# Shaping a helical minibinder against a Planctomycetia phage protein

A tryptophan, followed in its helix by a valine and a tyrosine, marked the binding site on this phage protein from Planctomycetia. Lysines, glutamates and an arginine surrounded these greasy side chains. The structures and outcomes below are all predictions, with no affinity measurements behind them.

Target sequence: MSHKFPKITILAAALVLGTPLLPWNADPCETQAQYLHLTAEQMQAALLCPTDESKMFVTDCYELVARGVVPEALVLSSFNYAYQKPKNRWVYFQESLKRRCEKMGIDLAAERKKLH

Starting binder, 91 residues: SAAEEAEREARRNERGLLLLRLASASEGERRAVLEDVREFLKDPKNREVFREIRREIVEDREAEPEGEREVGNRLVAALNLIARRALGEEA

Predicted starting complex, target first:
Amino acid sequence: MSHKFPKITILAAALVLGTPLLPWNADPCETQAQYLHLTAEQMQAALLCPTDESKMFVTDCYELVARGVVPEALVLSSFNYAYQKPKNRWVYFQESLKRRCEKMGIDLAAERKKLH
Amino acid sequence: SAAEEAEREARRNERGLLLLRLASASEGERRAVLEDVREFLKDPKNREVFREIRREIVEDREAEPEGEREVGNRLVAALNLIARRALGEEA
């Protein structure tokens, strides 16, 4: 209807829900995207991804987490390991994640191939 | 200079791309990836970048705690494979 009611609508919703500022109302897809507190683009920047191919690796990881194929904990652990490196971060991220997936019986290369 | 730094960084990024391709390759794709790496390393400037990255990764592995070197060991093994198969160098 009118834009004049957005403030009233927000206030009324806050009073009705009792905890209206909690993000638990988020779409399930958005909840999965919050697991690292980083977007795919933020992770690409933090890893110093230099090429479209290296950036695609990160977006593929986010998609595989969303599909329940790769546990988010493995992505987070691999990122934390790689972020500590002063150089070549994206290489350490890829190898760490590949190895952690192998230990769980996940063939990361095969799963990425299915996305494309 | 800024131009020289940008060119060196682009060359380093291409080196990392080759490592990414090798690490991502299935067993069936491995031979083709190694052929691409061999062609890339025919340029002496690319060989120098490869050796620089290899040195950096070896040094980082040596700085890791002894029980926490699994990833570093895997990267060094991949780099040594490249050196042997693409450059004819012994480890």
């Amino acid at each position: 209807m009118s834009h004049k009611f957005p403030k009233i609508t927000i206030l009324a919703a806050a009073l009705v829900l009792g905890t209206p500022l909690l993000p638990w109302n988020a779409d399930p897809c958005e909840t999965q995207a919050q697991y690292l507190h980083l977007t795919a683009e933020q992770m690409q920047a933090a890893l110093l991804c230099p090429t479209d191919e290296s950036k695609m690796f990160v977006t593929d990881c986010y998609e595989l987490v969303a599909r329940g194929v790769v546990p988010e904990a493995l992505v987070l652990s691999s990122f934390n390991y790689a972020y500590q490196k002063p150089k070549n971060r994206w290489v350490y991220f890829q190898e760490s994640l590949k190895r952690r997936c192998e230990k769980m019986g996940i063939d990361l290369a095969a799963e990425r191939k299915k996305l494309h | 200079s800024a131009a020289e730094e940008a060119e060196r960084e682009a060359r380093r990024n291409e080196r990392g791309l080759l490592l990414l391709r090798l690490a991502s390759a299935s067993e069936g794709e491995r031979r083709a990836v190694l052929e691409d790496v061999r062609e890339f390393l025919k340029d002496p400037k690319n060989r120098e970048v490869f050796r620089e990255i290899r040195r950096e990764i070896v040094e980082d592995r040596e700085a890791e705690p002894e029980g926490e070197r699994e990833v570093g060991n895997r990267l060094v093994a991949a780099l040594n494979l490249i050196a042997r198969r693409a450059l004819g160098e012994e480890a």

Each mutant carried three mutations and was compared with the parent, the best design up to that point. Throughout, mutated residues belong to the binder and the residues they touched belong to the target.

## Tryptophan in place of Glu56, serine in place of Asp60, histidine in place of Arg74

Glu56 and Asp60, in the binder's third helix, formed salt bridges with Lys87 and Lys85. Arg74, in the fourth, paired with Glu95 and Glu102. The modelled interface deteriorated sharply, leaving no reliable pose. Removing three charges with complementary partners probably cost too much.

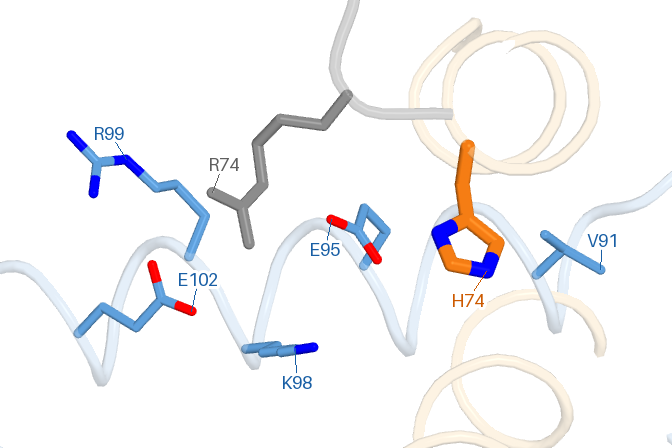
Histidine in place of Arg74, overlaid on the parent's pose near Glu95, Arg99 and Glu102, with the old side chain gray, the new orange and the target blue. These views use one predicted model apiece and draw its polar contacts as dashes; the text goes by what most predictions agree on, which may be fewer bonds.

## Asparagine in place of Arg12, aspartate in place of Glu70, alanine in place of Leu75

Arg12, in the first helix, grazed Lys87 and Asn88. In the fourth, Glu70 paired with Arg99 and Lys103, while Leu75 rested on Val91, Tyr92 and Glu95. This was a much poorer predicted binder, without a dependable placement. Alanine may have left the hydrophobic patch uncovered.

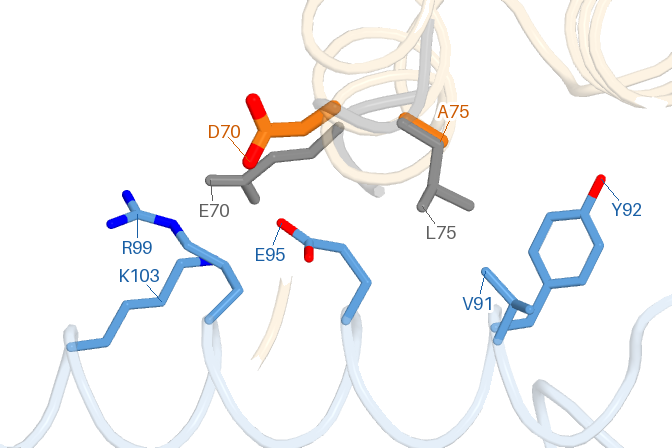
Asp70 and Ala75 overlaid on the parent's pose, by target Val91, Tyr92, Arg99 and Lys103.

## Leucine in place of Gly16, valine in place of Ala23, glycine in place of Ser24

In the first helix, Gly16 scarcely reached Trp90, Ala23 made a backbone hydrogen bond to Lys98, and Ser24 brushed Ala109 and Arg112. The modelled interface improved greatly, and this mutant became the parent.

The pose shifted. Leu16 packed against Asn88, Trp90 and Val91, Val23 met Glu95, and Gly24 skimmed Lys98. The binder's Leu20 also reached Val91, although its Glu29 lost a salt bridge to Lys113. Leucine plausibly filled space that glycine had left empty beside the tryptophan, but no mutant isolated its contribution.

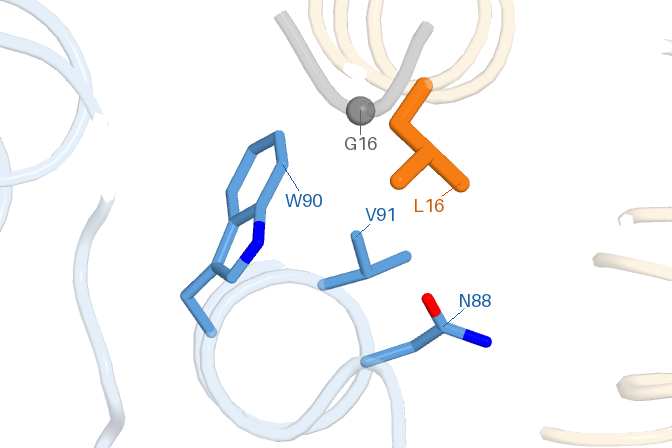
Leucine in place of Gly16, beside Asn88, Trp90 and Val91.

## Valine in place of Glu56, lysine in place of Glu64, threonine in place of Leu75

Glu56 bonded to Lys87 and Asn88, the loop residue Glu64 to Tyr81 and Lys85, and Leu75 covered Val91 and Tyr92. Predicted binding fell steeply, and no trustworthy pose emerged. Both lysines lost an acidic partner, and Lys85 may have repelled the new positive charge.

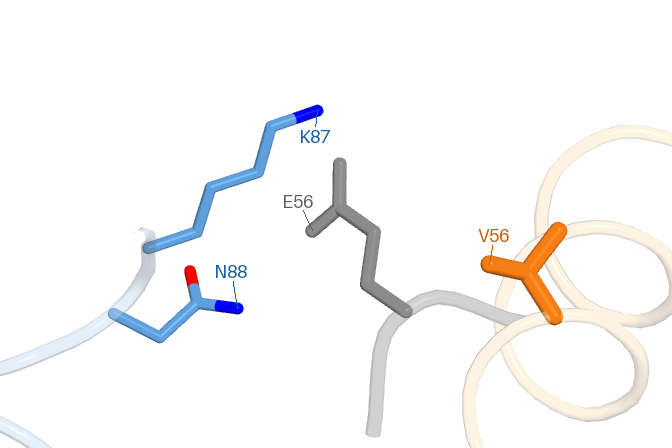
Valine in place of Glu56, overlaid on the parent's pose near Lys87 and Asn88.

## Aspartate in place of Asn13, methionine in place of Ile57, phenylalanine in place of Leu75

Asn13 lay against Pro50 and Thr51, Ile57 hardly touched Asn88 and Tyr92, and Leu75 sat on Val91 and Tyr92. The mutant was a far poorer predicted binder, with an uncertain placement. The contacts did not reveal which mutation was responsible.

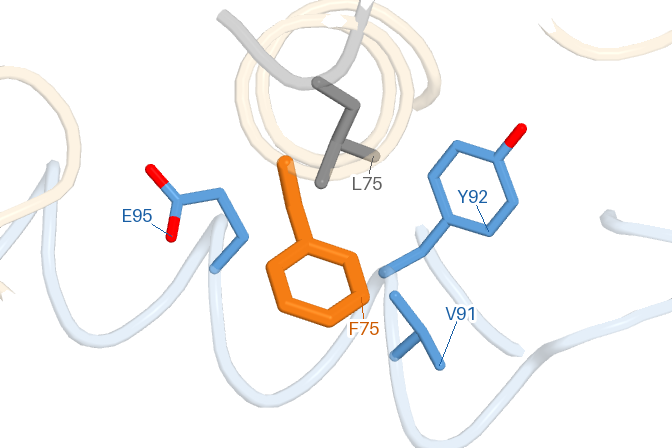
Phenylalanine in place of Leu75, overlaid on the parent's pose by Val91, Tyr92 and Glu95.

## Methionine in place of Leu17, methionine in place of Glu56, arginine in place of Glu64

Leu17 packed against Glu53 and Trp90, while the glutamates paired with Lys87 and Lys85. The modelled interface deteriorated badly and its geometry was unresolved. Stripping both acids from the lysine-bearing loop was again a likely cause.

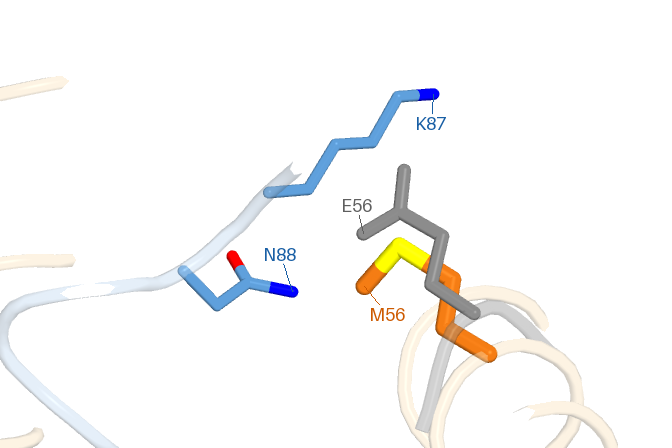
Methionine in place of Glu56, overlaid on the parent's pose near Lys87 and Asn88.

## Isoleucine in place of Leu17, aspartate in place of Glu70, methionine in place of Val71

Leu17 touched Glu53 and Trp90, Glu70 bridged Arg99 and Lys103, and Val71 nestled among Tyr81, Glu95 and Ser96. A much poorer predicted binder resulted. Ile17 kept only Trp90, Met71 traded Glu95 for Arg99, and Asp70 made no lasting contact. The lost salt bridges may have mattered.

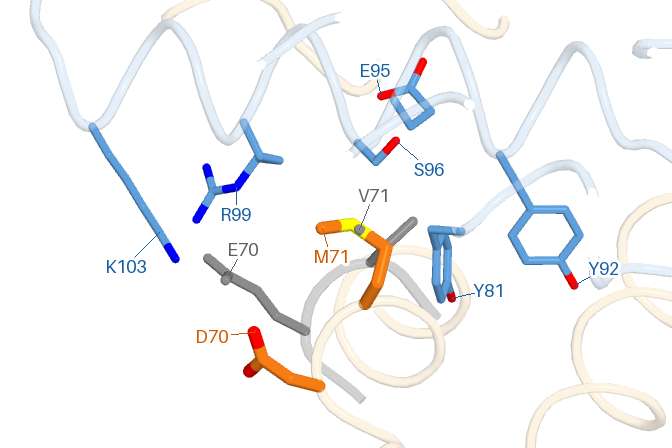
Met71 and Asp70 with target Tyr81, Ser96, Arg99 and Lys103.

## Arginine in place of Leu17, tyrosine in place of Leu20, glutamine in place of Glu56

Both leucines lay on Trp90, with Leu20 also touching Val91 and Gln94. Glu56 bonded to Lys87 and Asn88. The modelled interface deteriorated greatly.

In a shifted pose, Arg17 paired with Glu53, and Tyr20 spread over Ser54, Phe57, Trp90 and Gln94, hydrogen-bonding to Arg112 and the Glu53 backbone. Gln56 retained only Asn88, however, and the binder's Leu16 left Val91. The new contacts apparently could not repay those losses.

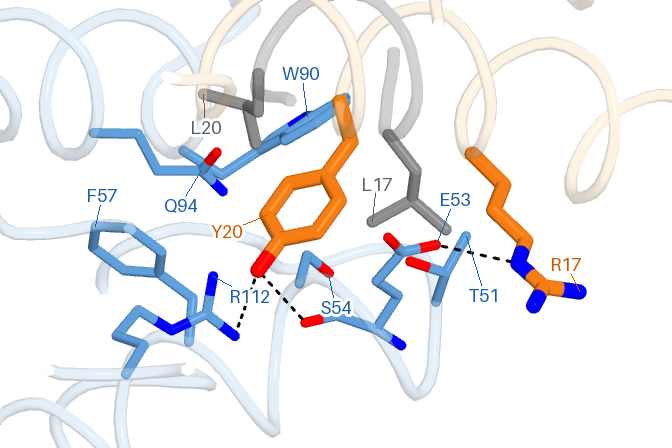
Tyr20 and Arg17 near target Glu53, Phe57, Trp90 and Arg112, with the parent overlaid on the new pose.

## Valine in place of Leu20, glutamate in place of Ile57, glutamate in place of Gly72

Leu20 covered Trp90, Val91 and Gln94. Ile57 only skirted Asn88 and Tyr92, as Gly72 did Tyr81. Predicted binding dropped sharply, with no credible pose. Valine may have been too short, and the new charges may have fitted poorly into tight spaces.

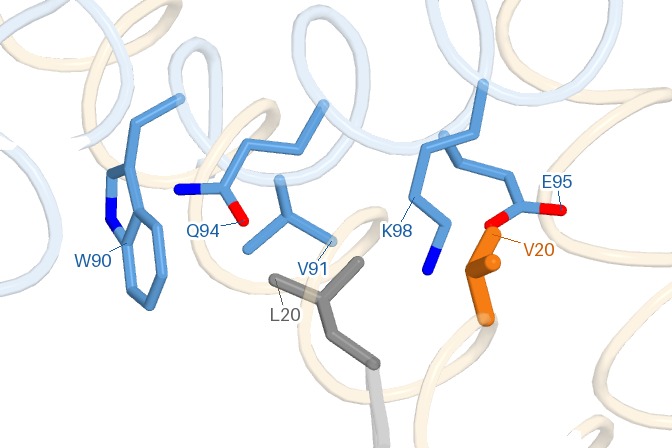
Valine in place of Leu20, overlaid on the parent's pose by Trp90, Val91 and Gln94.

## Tyrosine in place of Leu20, serine in place of Asp60, aspartate in place of Glu70

Leu20 rested on Trp90, Val91 and Gln94, Asp60 bonded to Lys85 and Tyr92, and Glu70 to Arg99 and Lys103. This mutant was a far poorer predicted binder. Ser60 hydrogen-bonded to both former partners, and Asp70 kept both salt bridges this time. Tyr20 lay on Gln94 and Glu95 but missed Trp90 and Val91, making lost hydrophobic packing the likeliest explanation.

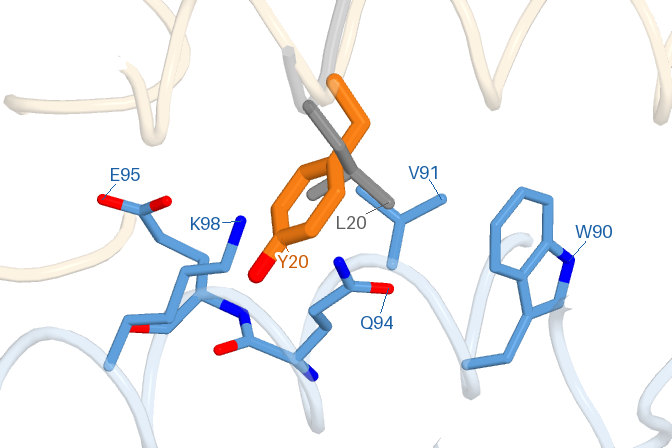
Tyrosine in place of Leu20, with Trp90, Val91, Gln94 and Glu95.

## Lysine in place of Leu17, phenylalanine in place of Arg74, phenylalanine in place of Leu75

Leu17 touched Glu53 and Trp90, Arg74 paired with Glu95 and Glu102, and Leu75 covered Val91 and Tyr92. The modelled interface deteriorated severely, and the binder had no convincing position. A ring at position 74 could not form arginine's salt bridges, which may have contributed.

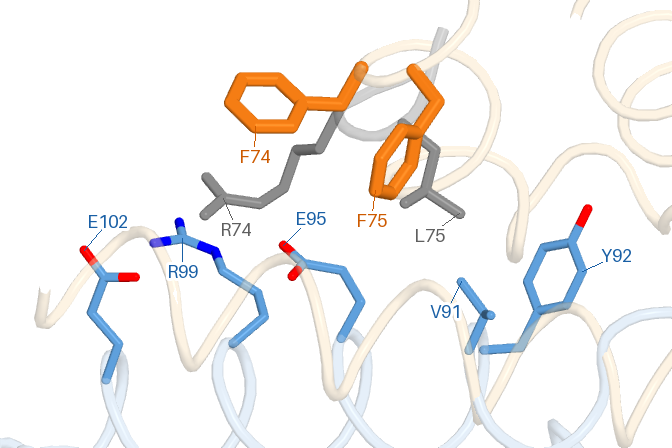
Phe74 and Phe75 overlaid on the parent's pose, near target Tyr92, Glu95 and Glu102.

## Asparagine in place of Leu20, aspartate in place of Glu56, isoleucine in place of Leu75

Both leucines touched Val91, and Glu56 bonded to Lys87 and Asn88. Although two mutations were conservative, the mutant was a much poorer predicted binder. Ile75 kept leucine's partners, Asp56 held only Lys87, and Asn20 touched Trp90 and hydrogen-bonded to Gln94. The pose shifted, and neither Asn20 nor Leu16 reached the target's Val91, suggesting that a hydrogen bond could not replace nonpolar cover.

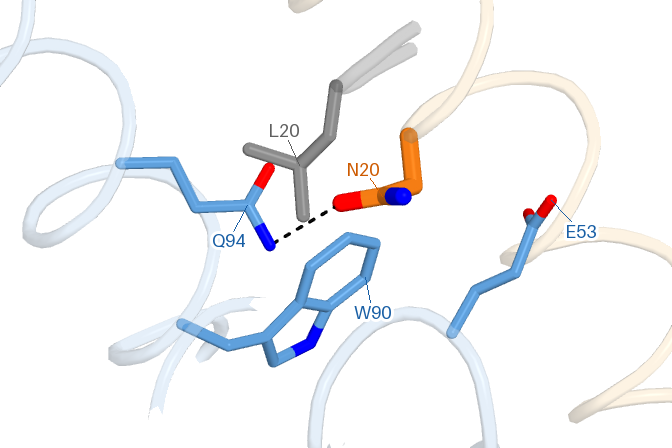
Asparagine in place of Leu20 near Trp90 and Gln94, with the parent overlaid on the new pose.

## Histidine in place of Leu17, tryptophan in place of Glu64, aspartate in place of Arg74

Leu17 met Glu53 and Trp90, Glu64 held Tyr81 and Lys85, and Arg74 engaged Glu95 and Glu102. The modelled interface deteriorated steeply, without a secure pose. Asp74 would have faced two like charges, while tryptophan offered Lys85 no salt bridge.

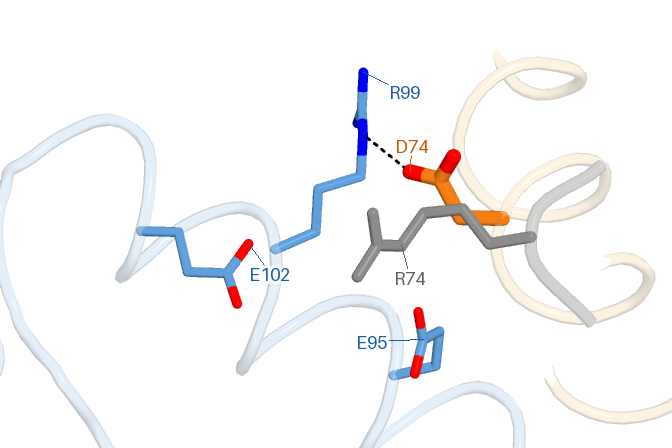
Aspartate in place of Arg74, with Glu95, Arg99 and Glu102.

## Glutamate in place of Leu17, tyrosine in place of Leu20, lysine in place of Ile57

The leucines shared Trp90, Leu17 also touched Glu53, and Ile57 grazed Asn88 and Tyr92. Predicted binding was far weaker and the placement doubtful. Glu53 may have repelled the new glutamate, and tyrosine may again have disturbed the packing.

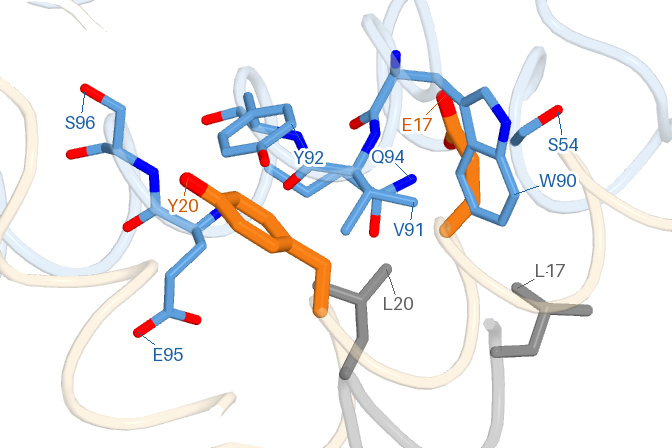
Tyr20 and Glu17 overlaid on the parent's pose, by target Trp90, Val91 and Gln94.

## Arginine in place of Leu16, glutamine in place of Arg74, tryptophan in place of Leu75

Leu16 covered Trp90 and Val91, Arg74 paired with Glu95 and Glu102, and Leu75 lay on Val91 and Tyr92. The result was a much poorer predicted binder that could not be placed reliably. A charge on the hydrophobic patch, lost salt bridges and tryptophan's bulk were all possible causes.

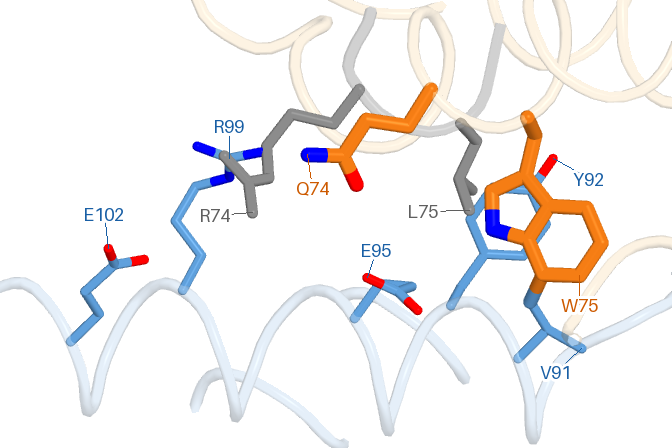
Trp75 and Gln74 with target Val91, Tyr92, Glu95 and Glu102.

## Arginine in place of Leu17, alanine in place of Asp60, phenylalanine in place of Leu75

Leu17 packed against Glu53 and Trp90, Asp60 bonded to Lys85 and Tyr92, and Leu75 rested on Val91, Tyr92 and Glu95. The modelled interface improved, and the mutant became the parent.

Phe75 kept all three partners, while Arg17 and Ala60 made only glancing contact. The binder's Val71 gained Tyr92, although its Arg74 lost Glu102. A phenyl ring and a smaller residue at position 60 may together have let the binder settle around Tyr92. Phe75 and Arg17 had each appeared in much poorer mutants, so their value perhaps depended on the accompanying mutations.

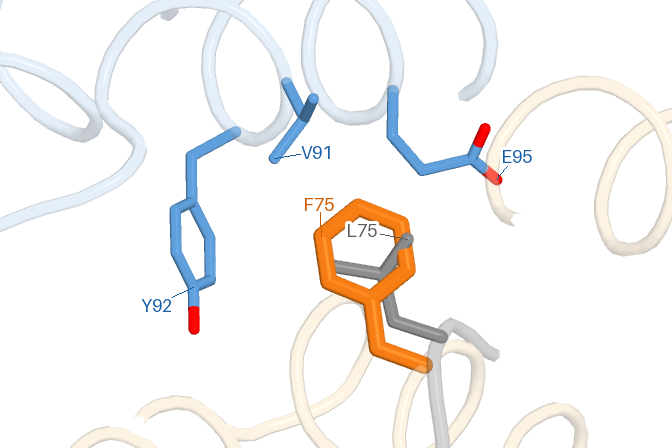
Phenylalanine in place of Leu75, against Val91, Tyr92 and Glu95.

## Glutamine in place of Leu16, isoleucine in place of Leu20, arginine in place of Glu56

Both leucines covered Trp90 and Val91, and Glu56 bonded to Lys87 and Asn88. The modelled interface deteriorated greatly, leaving the pose undetermined. Glutamine probably suited the greasy surface poorly, and arginine would have confronted a positive lysine.

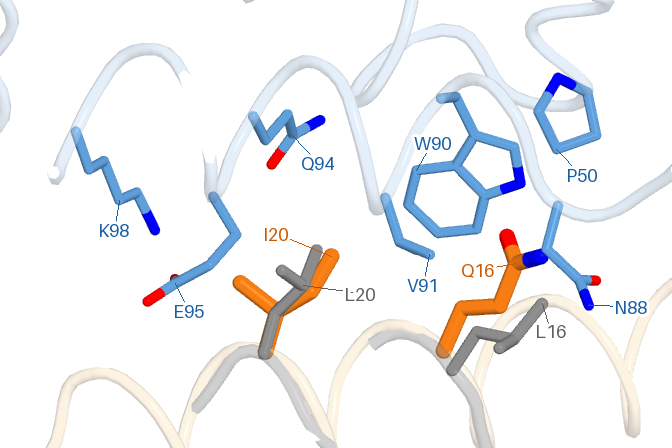
Gln16 and Ile20 overlaid on the parent's pose, near target Asn88, Trp90 and Val91.

## Methionine in place of Leu16, tyrosine in place of Glu64, leucine in place of Val71

Leu16 lay on Asn88, Trp90 and Val91, Glu64 held Tyr81 and Lys85, and Val71 fitted among Tyr81, Tyr92, Glu95 and Ser96. This was a far poorer predicted binder, lacking a believable pose. Lys85 lost its remaining acidic partner, and leucine may have crowded valine's niche.

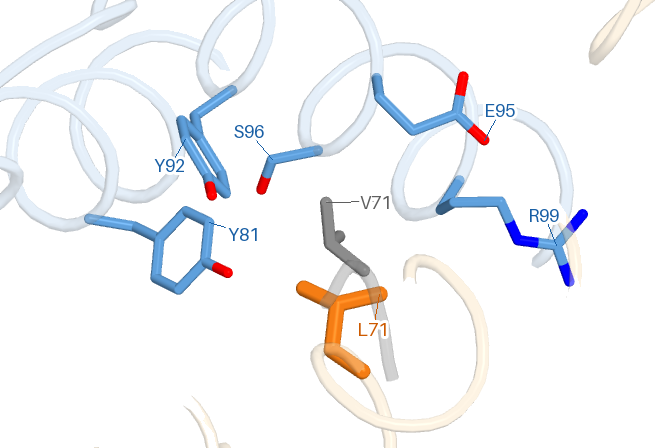
Leucine in place of Val71, overlaid on the parent's pose among Tyr81, Tyr92 and Ser96.

## The resulting design

The best design carried Leu16, Arg17, Val23, Gly24, Ala60 and Phe75. It was a far better predicted binder than the starting design, with a confidently modelled interface.

Final sequence: SAAEEAEREARRNERLRLLLRLVGASEGERRAVLEDVREFLKDPKNREVFREIRREIVEAREAEPEGEREVGNRFVAALNLIARRALGEEA

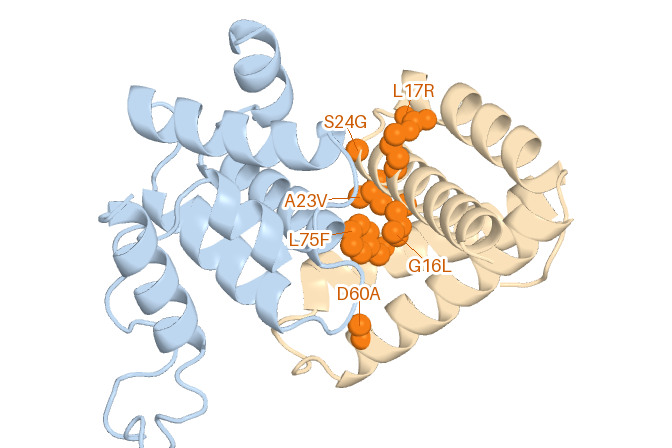
The final complex, with the target pale blue, the binder pale orange and the mutated side chains as orange spheres.

## What the predictions favored

The predictions favored a nonpolar center: binder leucines at 16 and 20 over the target's Trp90 and Val91, a compact valine at 71 between Tyr81 and Tyr92, and phenylalanine or leucine at 75 on Val91 and Tyr92. Around it they favored matched charges, with the binder's Glu56 facing Lys87, Glu64 facing Lys85, Glu70 facing Arg99 and Lys103, and Arg74 facing Glu95. The binder's Leu17 and Asp60 were dispensable in at least one combination.

Because mutations always came in threes, these preferences remained inferences. The patterns to avoid were polar or charged residues on the hydrophobic center, tyrosine at 20, longer side chains at 71, and removal or reversal of the charges at 56, 64 and 74.